The target is a HIT domain-containing protein from Mycobacteriaceae.

Target sequence: MTHVWGQAGENVGGGLIRTEQRLTGCSTCGFTLWTPVAALSVSQAGLYDDARFPGRLIVSLNEHVEHFDQADPHLLASFMSDLQEASLVLRKMANVERVNIAMLGNKEPHLHAHVIPRRVEDDNYGLSPWENAAPHSRLTSADQTIFVDLLKHGFAEVGRSTQAITS

Starting minibinder sequence: PPRLSEEALLALLAEYRERIAAAGDGDREQLSEEYVIILAQLGVVRRRAARRRDRRTGRPRRR

The two are predicted to dock like this:
């Protein structure tokens, strides 16, 4: 299984593909992000195409680790910090009241987290994202472009604040 | 906020997409934040409409 999006078509374009040049699928299991928006300390964040929760992210560990309990504790600490950063980016978006974080892995055995923006007007706001959820639907191409730009800007801003700490 | 139909919200999103495409960097960020709010409203309207269609029953006509 090769990487997915940034698909091979973008790689064939001859020019440098900025968001895709640093992203390859996991060499062990092929896991890759469809729409990357940021490289973090030990992980990458990508936009998950889900119009039910616009702005929903996948944050995927760079190193192949299948189970949460198999990861090195120092690696997990850095991963949690990456998730904290992603959560802050979403919390700054318009109308986001809460952020839910879930690590599942039943279908994709590579450590990753869903980071899901929750808005009070969601039909299932008082429930988990999967209870009484509307059918999955995709963002339009225009919506994806706008969210990618907002997310890239958000990660750049939060990263700048985090980097203010020198050590 | 005004009660807008799905049709009105779609028209507004289209207008905002054009404004965002033409905007300078500072204006683009503000317009994009407004776009997200409008998109969320559209989602609510669509989900409510879907629920009304699912709940529709054959009621006898009233006098």
């Amino acid at each position: 299984m090769t990487h997915v999006w940034g698909q091979a078509g973008e790689n064939v374009g001859g020019g440098l593909i900025r968001t895709e040049q640093r992203l390859t699928g996991c060499s062990t299991c092929g896991f890759t992000l469809w729409t990357p928006v940021a490289a973090l300390s030990v992980s990458q964040a990508g936009l998950y195409d889900d119009a039910r929760f616009p702005g929903r992210l996948i944050v995927s560990l760079n190193e192949h680790v299948e189970h949460f309990d198999q990861a090195d504790p120092h690696l997990l600490a850095s991963f949690m910090s990456d998730l904290q950063e992603a959560s802050l980016v979403l919390r700054k978006m318009a109308n986001v009241e809460r952020v839910n974080i879930a690590m599942l892995g039943n279908k994709e055995p590579h450590l990753h987290a869903h980071v899901i923006p929750r808005r009070v007007e969601d039909d299932n706001y008082g429930l988990s994202p999967w209870e009484n959820a509307a059918p999955h639907s995709r963002l339009t191409s225009a919506d994806q472009t706008i969210f990618v730009d907002l997310l890239k800007h958000g990660f750049a801003e939060v990263g700048r604040s985090t980097q203010a700490i020198t050590s | 906020p005004p009660r807008l139909s799905e049709e009105a919200l779609l028209a507004l999103l289209a207008e905002y997409r054009e404004r965002i495409a033409a905007a300078g960097d500072g204006d683009r960020e503000q317009l994009s934040e407004e776009y997200v709010i409008i998109l969320a409203q559209l989602g609510v309207v669509r989900r409510r409409a879907a629920r009304r269609r699912d709940r529709r029953t054959g009621r006898p006509r009233r006098r």

Every structure and every effect on binding below is a computer prediction, not a measurement.

## Variant 1

Q: Does the binder substitution R17L weaken binding?

A: No, predicted binding looks unaffected. In the binder's first helix, R17 rests against the target's A142. Leucine keeps that contact and also reaches target I146, so the charge seems dispensable, but the added nonpolar contact brings no clear benefit. The starting design remains the incumbent, the best so far and the parent of the next variant.

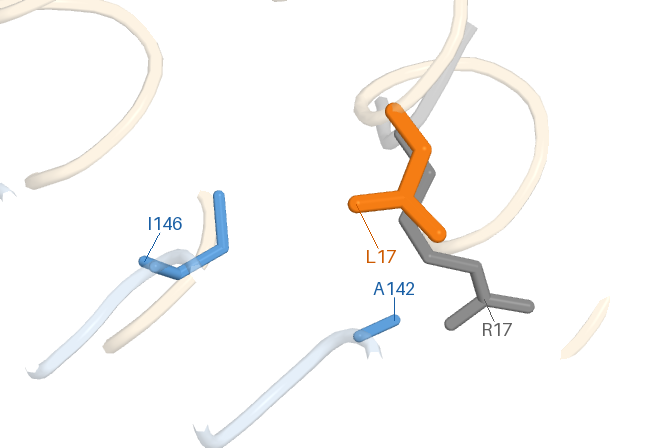
R17L beside target A142 and I146, with the old side chain gray, the new one orange and target residues blue. In every panel, a dashed line is a polar contact in that particular model; only those that persist from model to model count as bonds in the text.

## Variant 2

Q: Do R17D, Y35K and I37K together help or hurt?

A: They hurt predicted binding. Besides the contact at binder position 17, two in the second helix are at stake: Y35 hydrogen-bonds to target D143 and leans on I146, while I37 meets target A94. Trading nonpolar surface for charges may be costly, but the variant cannot be placed reliably on the target, so its contacts are unknown.

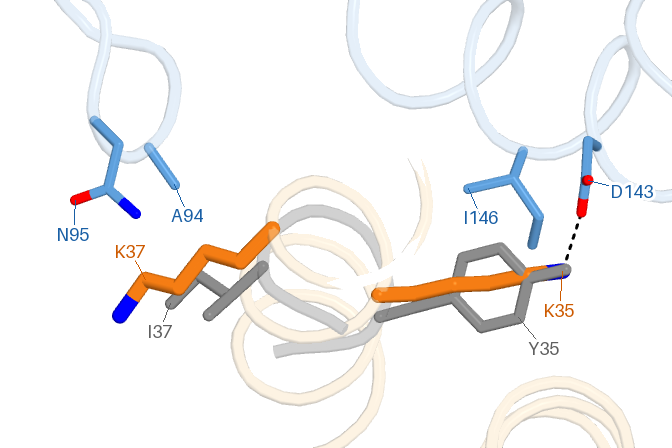
Y35K and I37K with target A94, N95, D143 and I146.

## Variant 3

Q: The Y35Q, V36L, R47K variant and the incumbent bind about equally. True or false?

A: False; the variant is predicted to bind worse. The original residues, all in the second helix, touch target D143 and I146, F147, and D123, respectively. Glutamine lacks tyrosine's broad ring, and leucine needs more room than valine. Either could matter, though no dependable model of the complex emerges.

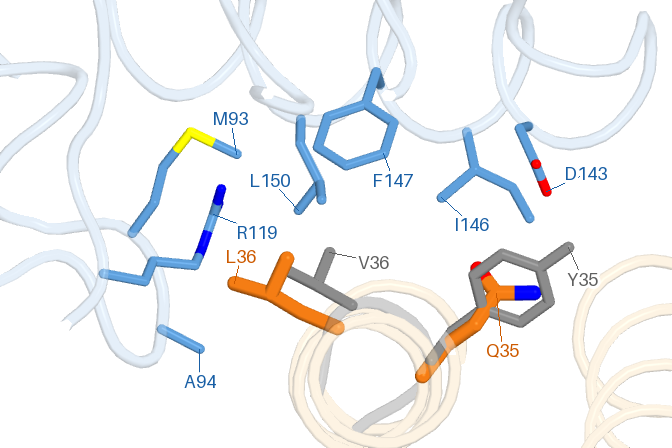
V36L and Y35Q, overlaid on the earlier pose, near target M93, A94, D143, I146 and F147.

## Variant 4

Q: Is the S32M, V36D, R47D variant a gain, a loss or neutral?

A: A predicted loss. In the incumbent, S32 lies against target L150, V36 against F147 and R47 against D123. The new arrangement is uncertain, but keeping the old one would put one aspartate against an aromatic ring and another beside a like charge, both plausible penalties.

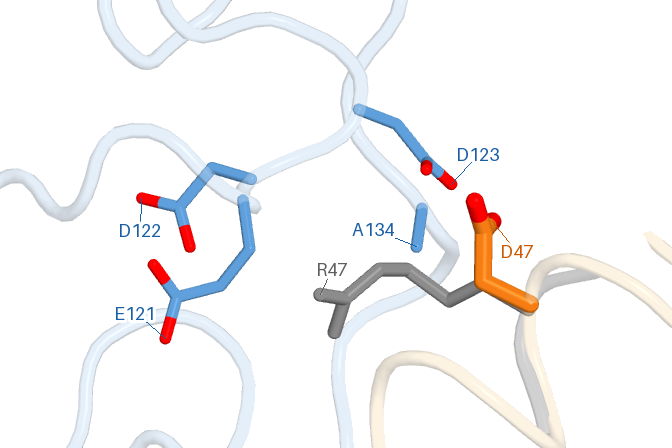
R47D, overlaid on the earlier pose, with target E121, D122, D123 and A134.

## Variant 5

Q: Does combining V36D, I37N and R51N weaken binding?

A: Yes, in the prediction it does. Binder V36 and I37 offer nonpolar surface to target F147 and A94, and R51, farther along the helix, forms a salt bridge with target D123. The substitutions remove both kinds of chemistry. Without a trustworthy pose, we cannot say which contacts survive.

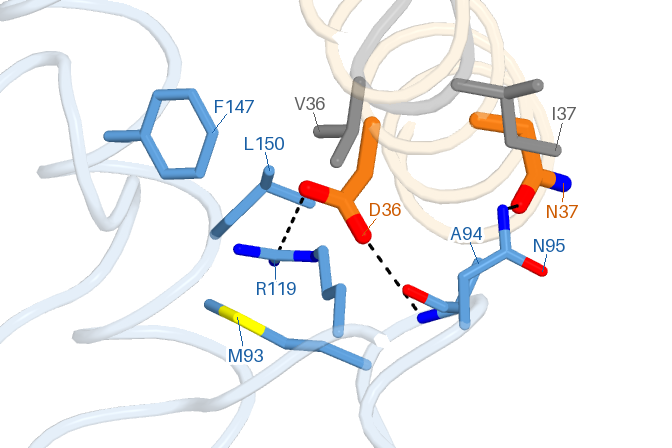
V36D and I37N among target M93, A94, N95, R119, F147 and L150.

## Variant 6

Q: Do I20F, R47E and R51V help or hurt?

A: They hurt computed binding. Binder I20, in the first helix, only grazes target I146, whereas both arginines engage target D123. Replacing two positive charges with an acid and a valine probably suits that acidic loop poorly, although the variant's placement is unresolved and the phenylalanine may contribute.

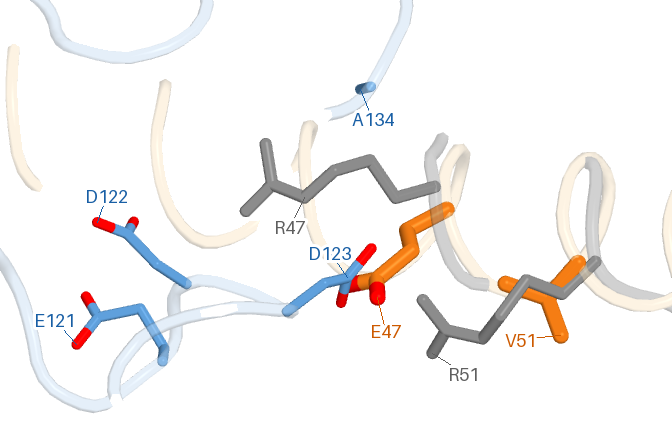
R47E and R51V, superimposed on the earlier pose, with target E121, D122, D123 and A134.

## Variant 7

Q: True or false: with V36Y, I37T and A40D, binding stays about the same?

A: False; modelled binding is worse, and the new contacts are uncertain. Binder A40 sits at the edge of contact with target R119 and E121, so aspartate would face mixed charges. Tyrosine may also crowd the space by target F147, while threonine offers target A94 less nonpolar surface.

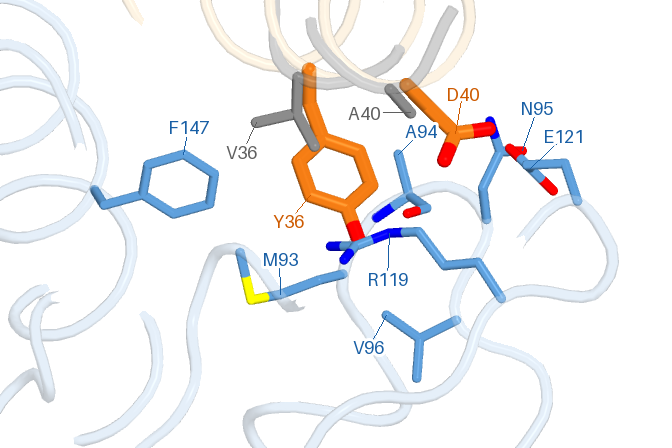
V36Y and A40D, superimposed on the earlier pose, near target M93, A94, R119, E121 and F147.

## Variant 8

Q: How would you label Y35V, I37K and R47F together: gain, loss or neutral?

A: Loss, by prediction, so the starting design is still the incumbent. Valine cannot make tyrosine's hydrogen bond to target D143, phenylalanine offers no charge to target D123, and lysine replaces a nonpolar neighbor of target A94. No reliable structure is available to distinguish these explanations.

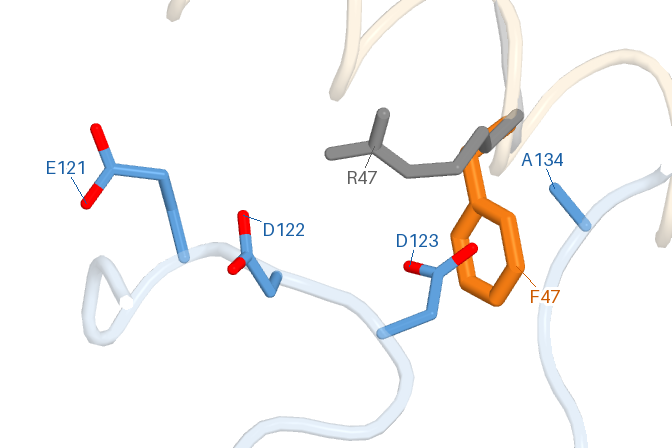
R47F, laid onto the earlier pose, with target E121, D122, D123 and A134.

## Variant 9

Q: Does E33Q weaken binding?

A: No, it greatly strengthens predicted binding. Binder E33, in the second helix, scarcely reaches target A94. Glutamine hydrogen-bonds to that residue's backbone and nestles against both A94 and L150, while binder L39 gains contact with target P54.

The two side chains are nearly the same size, but the amide is neutral and can donate a hydrogen bond. That probably lets it settle where a carboxylate would be costly to bury. This variant becomes the incumbent.

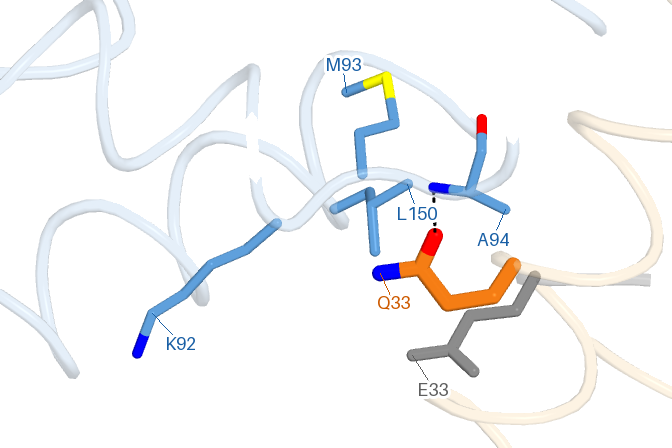
E33Q with target K92, M93, A94 and L150.

## Variant 10

Q: Do P2E, G26E and S32M help or hurt?

A: Neither, as modelled. Binder positions 2 and 26 make no lasting target contact before or after. Methionine at 32 extends serine's contact with target L150 to I146 and D149, while binder R47 loses a salt bridge to target D122. The wider reach yields no net advantage, and the incumbent stays.

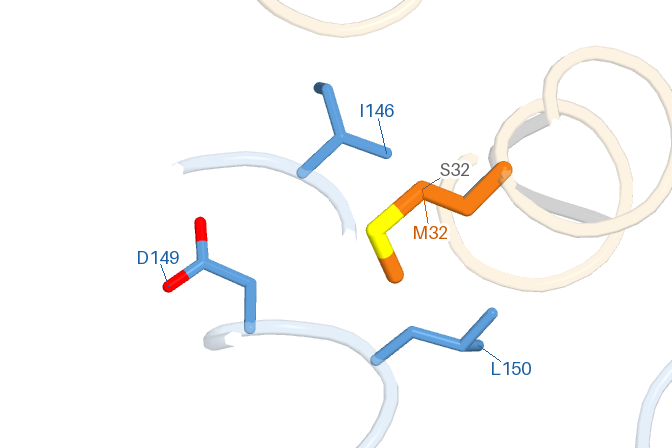
S32M with target I146, D149 and L150.

## Variant 11

Q: The A40V, R47K, R48V variant binds about as well as the incumbent. True or false?

A: False; it is predicted to bind better, and all three substitutions carry forward. Valine at 40 presses against target R119 and E121, where alanine only brushed R119. Lysine at 47 keeps the salt bridge to target D123, gives up D122 and A134, and hydrogen-bonds to the E121 backbone. Position 48 loses a marginal contact with D123.

Binder Q33 also gains a hydrogen bond to the target's K92 backbone as nearby packing shifts. Better filling at 40 is a plausible cause, but it is not tested alone.

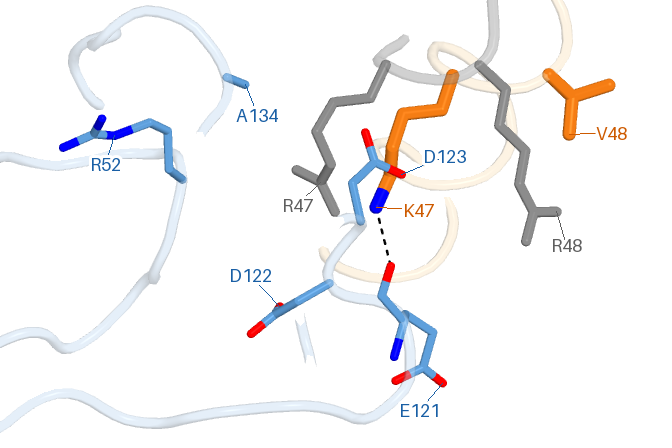
R47K and R48V with target R52, E121, D122, D123 and A134.

## Variant 12

Q: Is the reversal K47R a gain, a loss or neutral?

A: Neutral, in the prediction. Arginine makes the same salt bridge to target D123 and the same hydrogen bond to the E121 backbone. Either positive side chain seems to serve, suggesting that the previous gain comes from the other substitutions. The incumbent keeps lysine.

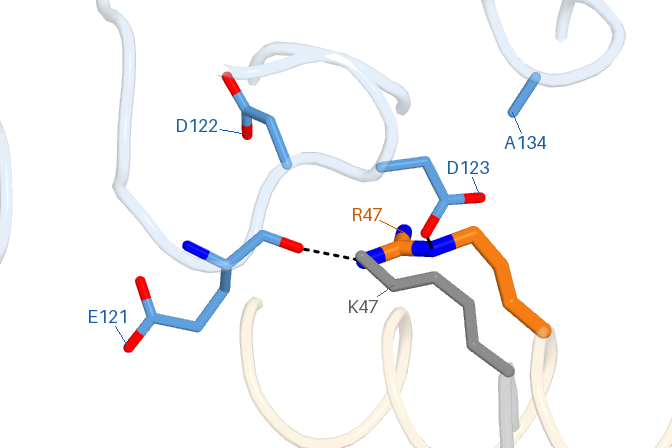
K47R with target E121, D122, D123 and A134.

## Variant 13

Q: Do I37K, V40I and V48R weaken binding?

A: No, they strengthen computed binding, and this variant takes over as incumbent. Isoleucine at 40 retains target R119 and E121 and extends to P54. Lysine at 37 touches target A94 just as isoleucine did, and neither residue at 48 holds a contact.

The extra reach at 40 is the likeliest explanation, though it is not isolated. Notice that I37K also appears in two weaker variants: a group's outcome need not apply to each member.

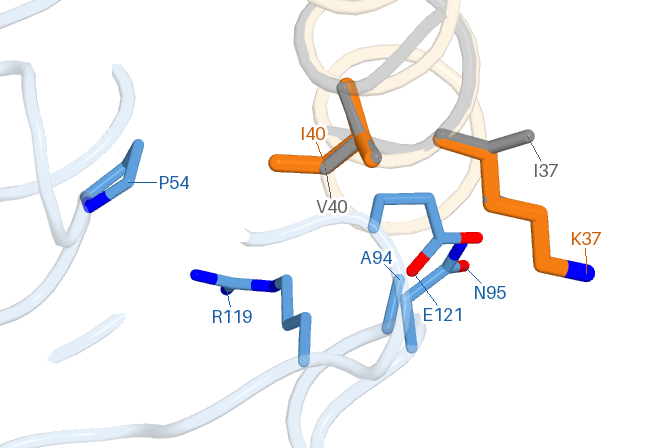
V40I and I37K with target P54, A94, N95, R119 and E121.

## Variant 14

Q: Do R28F, L39M and I40W help or hurt?

A: They hurt predicted binding badly. Phenylalanine at 28 meets target D149, L150 and H153, where arginine hardly reached D149. Methionine at 39 adds target P54 to D143 and F147. Tryptophan at 40 loses target P54 but gains N95, D122 and a hydrogen bond to E121.

Why should broader contact do worse? Binder V44 loses target E121, hinting that the large ring displaces the helix, but the contacts do not settle it.

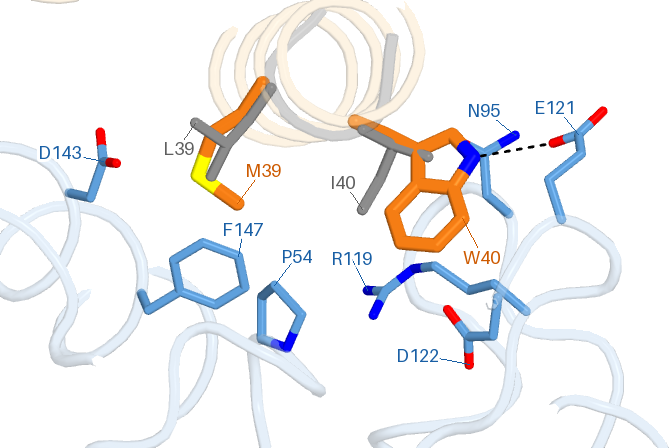
I40W and L39M with target P54, N95, R119, E121, D122, D143 and F147.

## Variant 15

Q: True or false: the Q33L, Y35H, V36L variant roughly matches the incumbent?

A: False; it is expected to bind far worse. Leucine at 33 still touches target M93 and L150 but cannot hydrogen-bond to the K92 and A94 backbone. Histidine at 35 preserves the bond to target D143 with less packing, and leucine at 36 adds target P54 and M93.

Other contacts shift too: binder L39 loses target D143, and binder I40 loses target P54. Missing hydrogen bonds and crowding at 36 may both contribute.

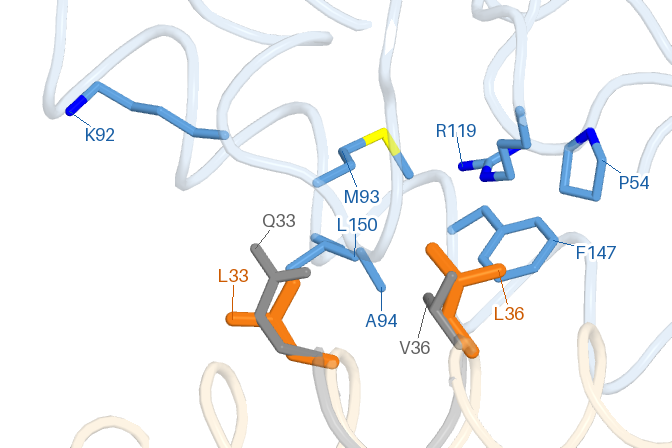
V36L and Q33L among target P54, K92, M93, A94, R119, F147 and L150.

## Variant 16

Q: Gain, loss or neutral: where do E29W, Q33Y and I40H together belong?

A: They are a computed loss. Tryptophan at 29 adds target L150 to its H153 contact, but tyrosine at 33 drops glutamine's bonds to the target backbone. Histidine at 40 trades target P54 for N95 and a hydrogen bond to E121. The changes at 33 and 40 are reasonable suspects.

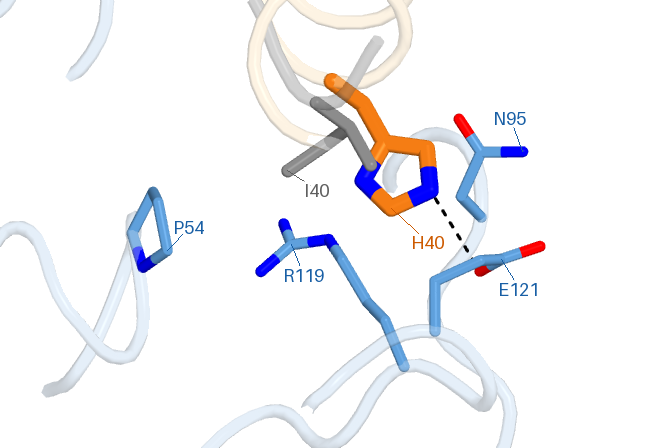
I40H with target P54, N95, R119 and E121.

## Variant 17

Q: Does Q33M alone weaken binding?

A: Yes, it is predicted to. Methionine preserves the contacts with target M93 and L150 but loses the hydrogen bonds to the K92 and A94 backbone. With no other substitution involved, this is good evidence that glutamine's amide matters beyond the space it fills.

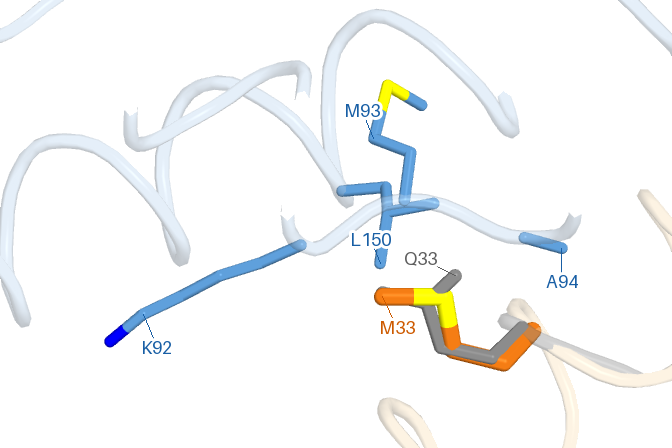
Q33M with target K92, M93, A94 and L150.

## Variant 18

Q: Do I20T, R28H and E29D help or hurt?

A: They hurt modelled binding. Binder H28 and D29 each gain a hydrogen bond to target H153, and threonine at 20 touches target I146 as isoleucine does in the incumbent. These contacts do not explain the decline, although a smaller, more polar partner may suit I146 less well.

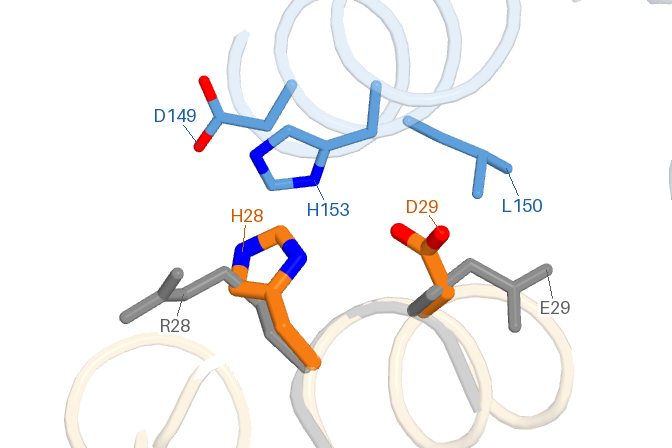
R28H and E29D with target D149, L150 and H153.

## Variant 19

Q: The E29Y, K47R, A50E variant and the incumbent bind about equally. True or false?

A: True, according to the prediction. Tyrosine at 29 keeps target H153 and adds L150. Arginine at 47 stays by target D123, forming a salt bridge there and a hydrogen bond to the E121 backbone. Position 50 makes no persistent contact either way. None of these substitutions is kept.

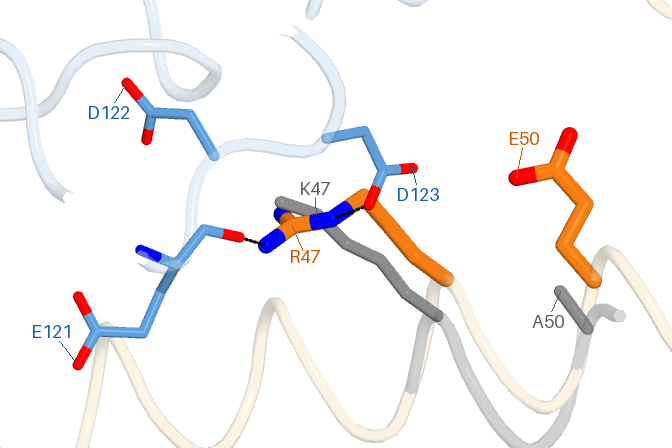
K47R and A50E with target E121, D122 and D123.

## The overall best

Variant 13 is the best design, with predicted binding far better than the start. Its net substitutions are E33Q, I37K, A40I and R47K.

Final sequence: PPRLSEEALLALLAEYRERIAAAGDGDREQLSQEYVKILIQLGVVRKRAARRRDRRTGRPRRR

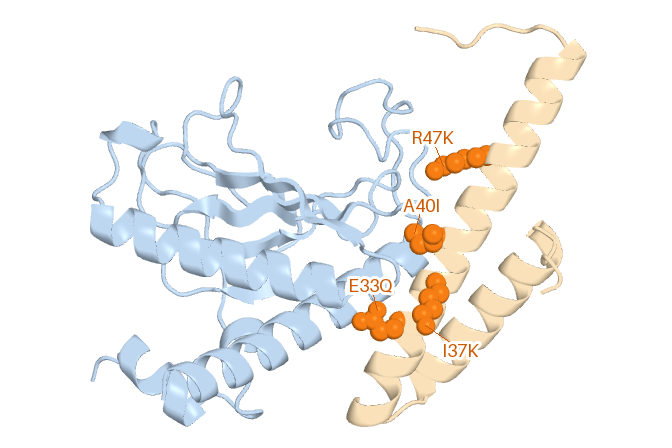
The final complex, with the target pale blue, the binder pale orange and side chains that differ from the start as orange spheres.

## What this target wants

The predictions favor an interface carried by the binder's second helix. The clearest preference is glutamine at 33, hydrogen-bonding to the target backbone at K92 and A94. At 40 they appear to favor a medium, branched, nonpolar side chain reaching target P54, R119 and E121, though that evidence comes from combined substitutions.

Around these, the best design keeps aromatic Y35 and nonpolar V36 and L39 against the target helix bearing D143, I146 and F147, supported by binder I20. Positive residues at 47 and 51 face target D123, with lysine or arginine serving at 47. Binder positions 17, 29 and 32 tolerate some variation, and 37 accommodates lysine.

The predictions argue against glutamate or hydrophobic replacements at 33 and, less directly, against rings at 40, charge or extra bulk at 36, replacing Y35, and acids at 47. Extra contacts alone do not reliably improve predicted binding.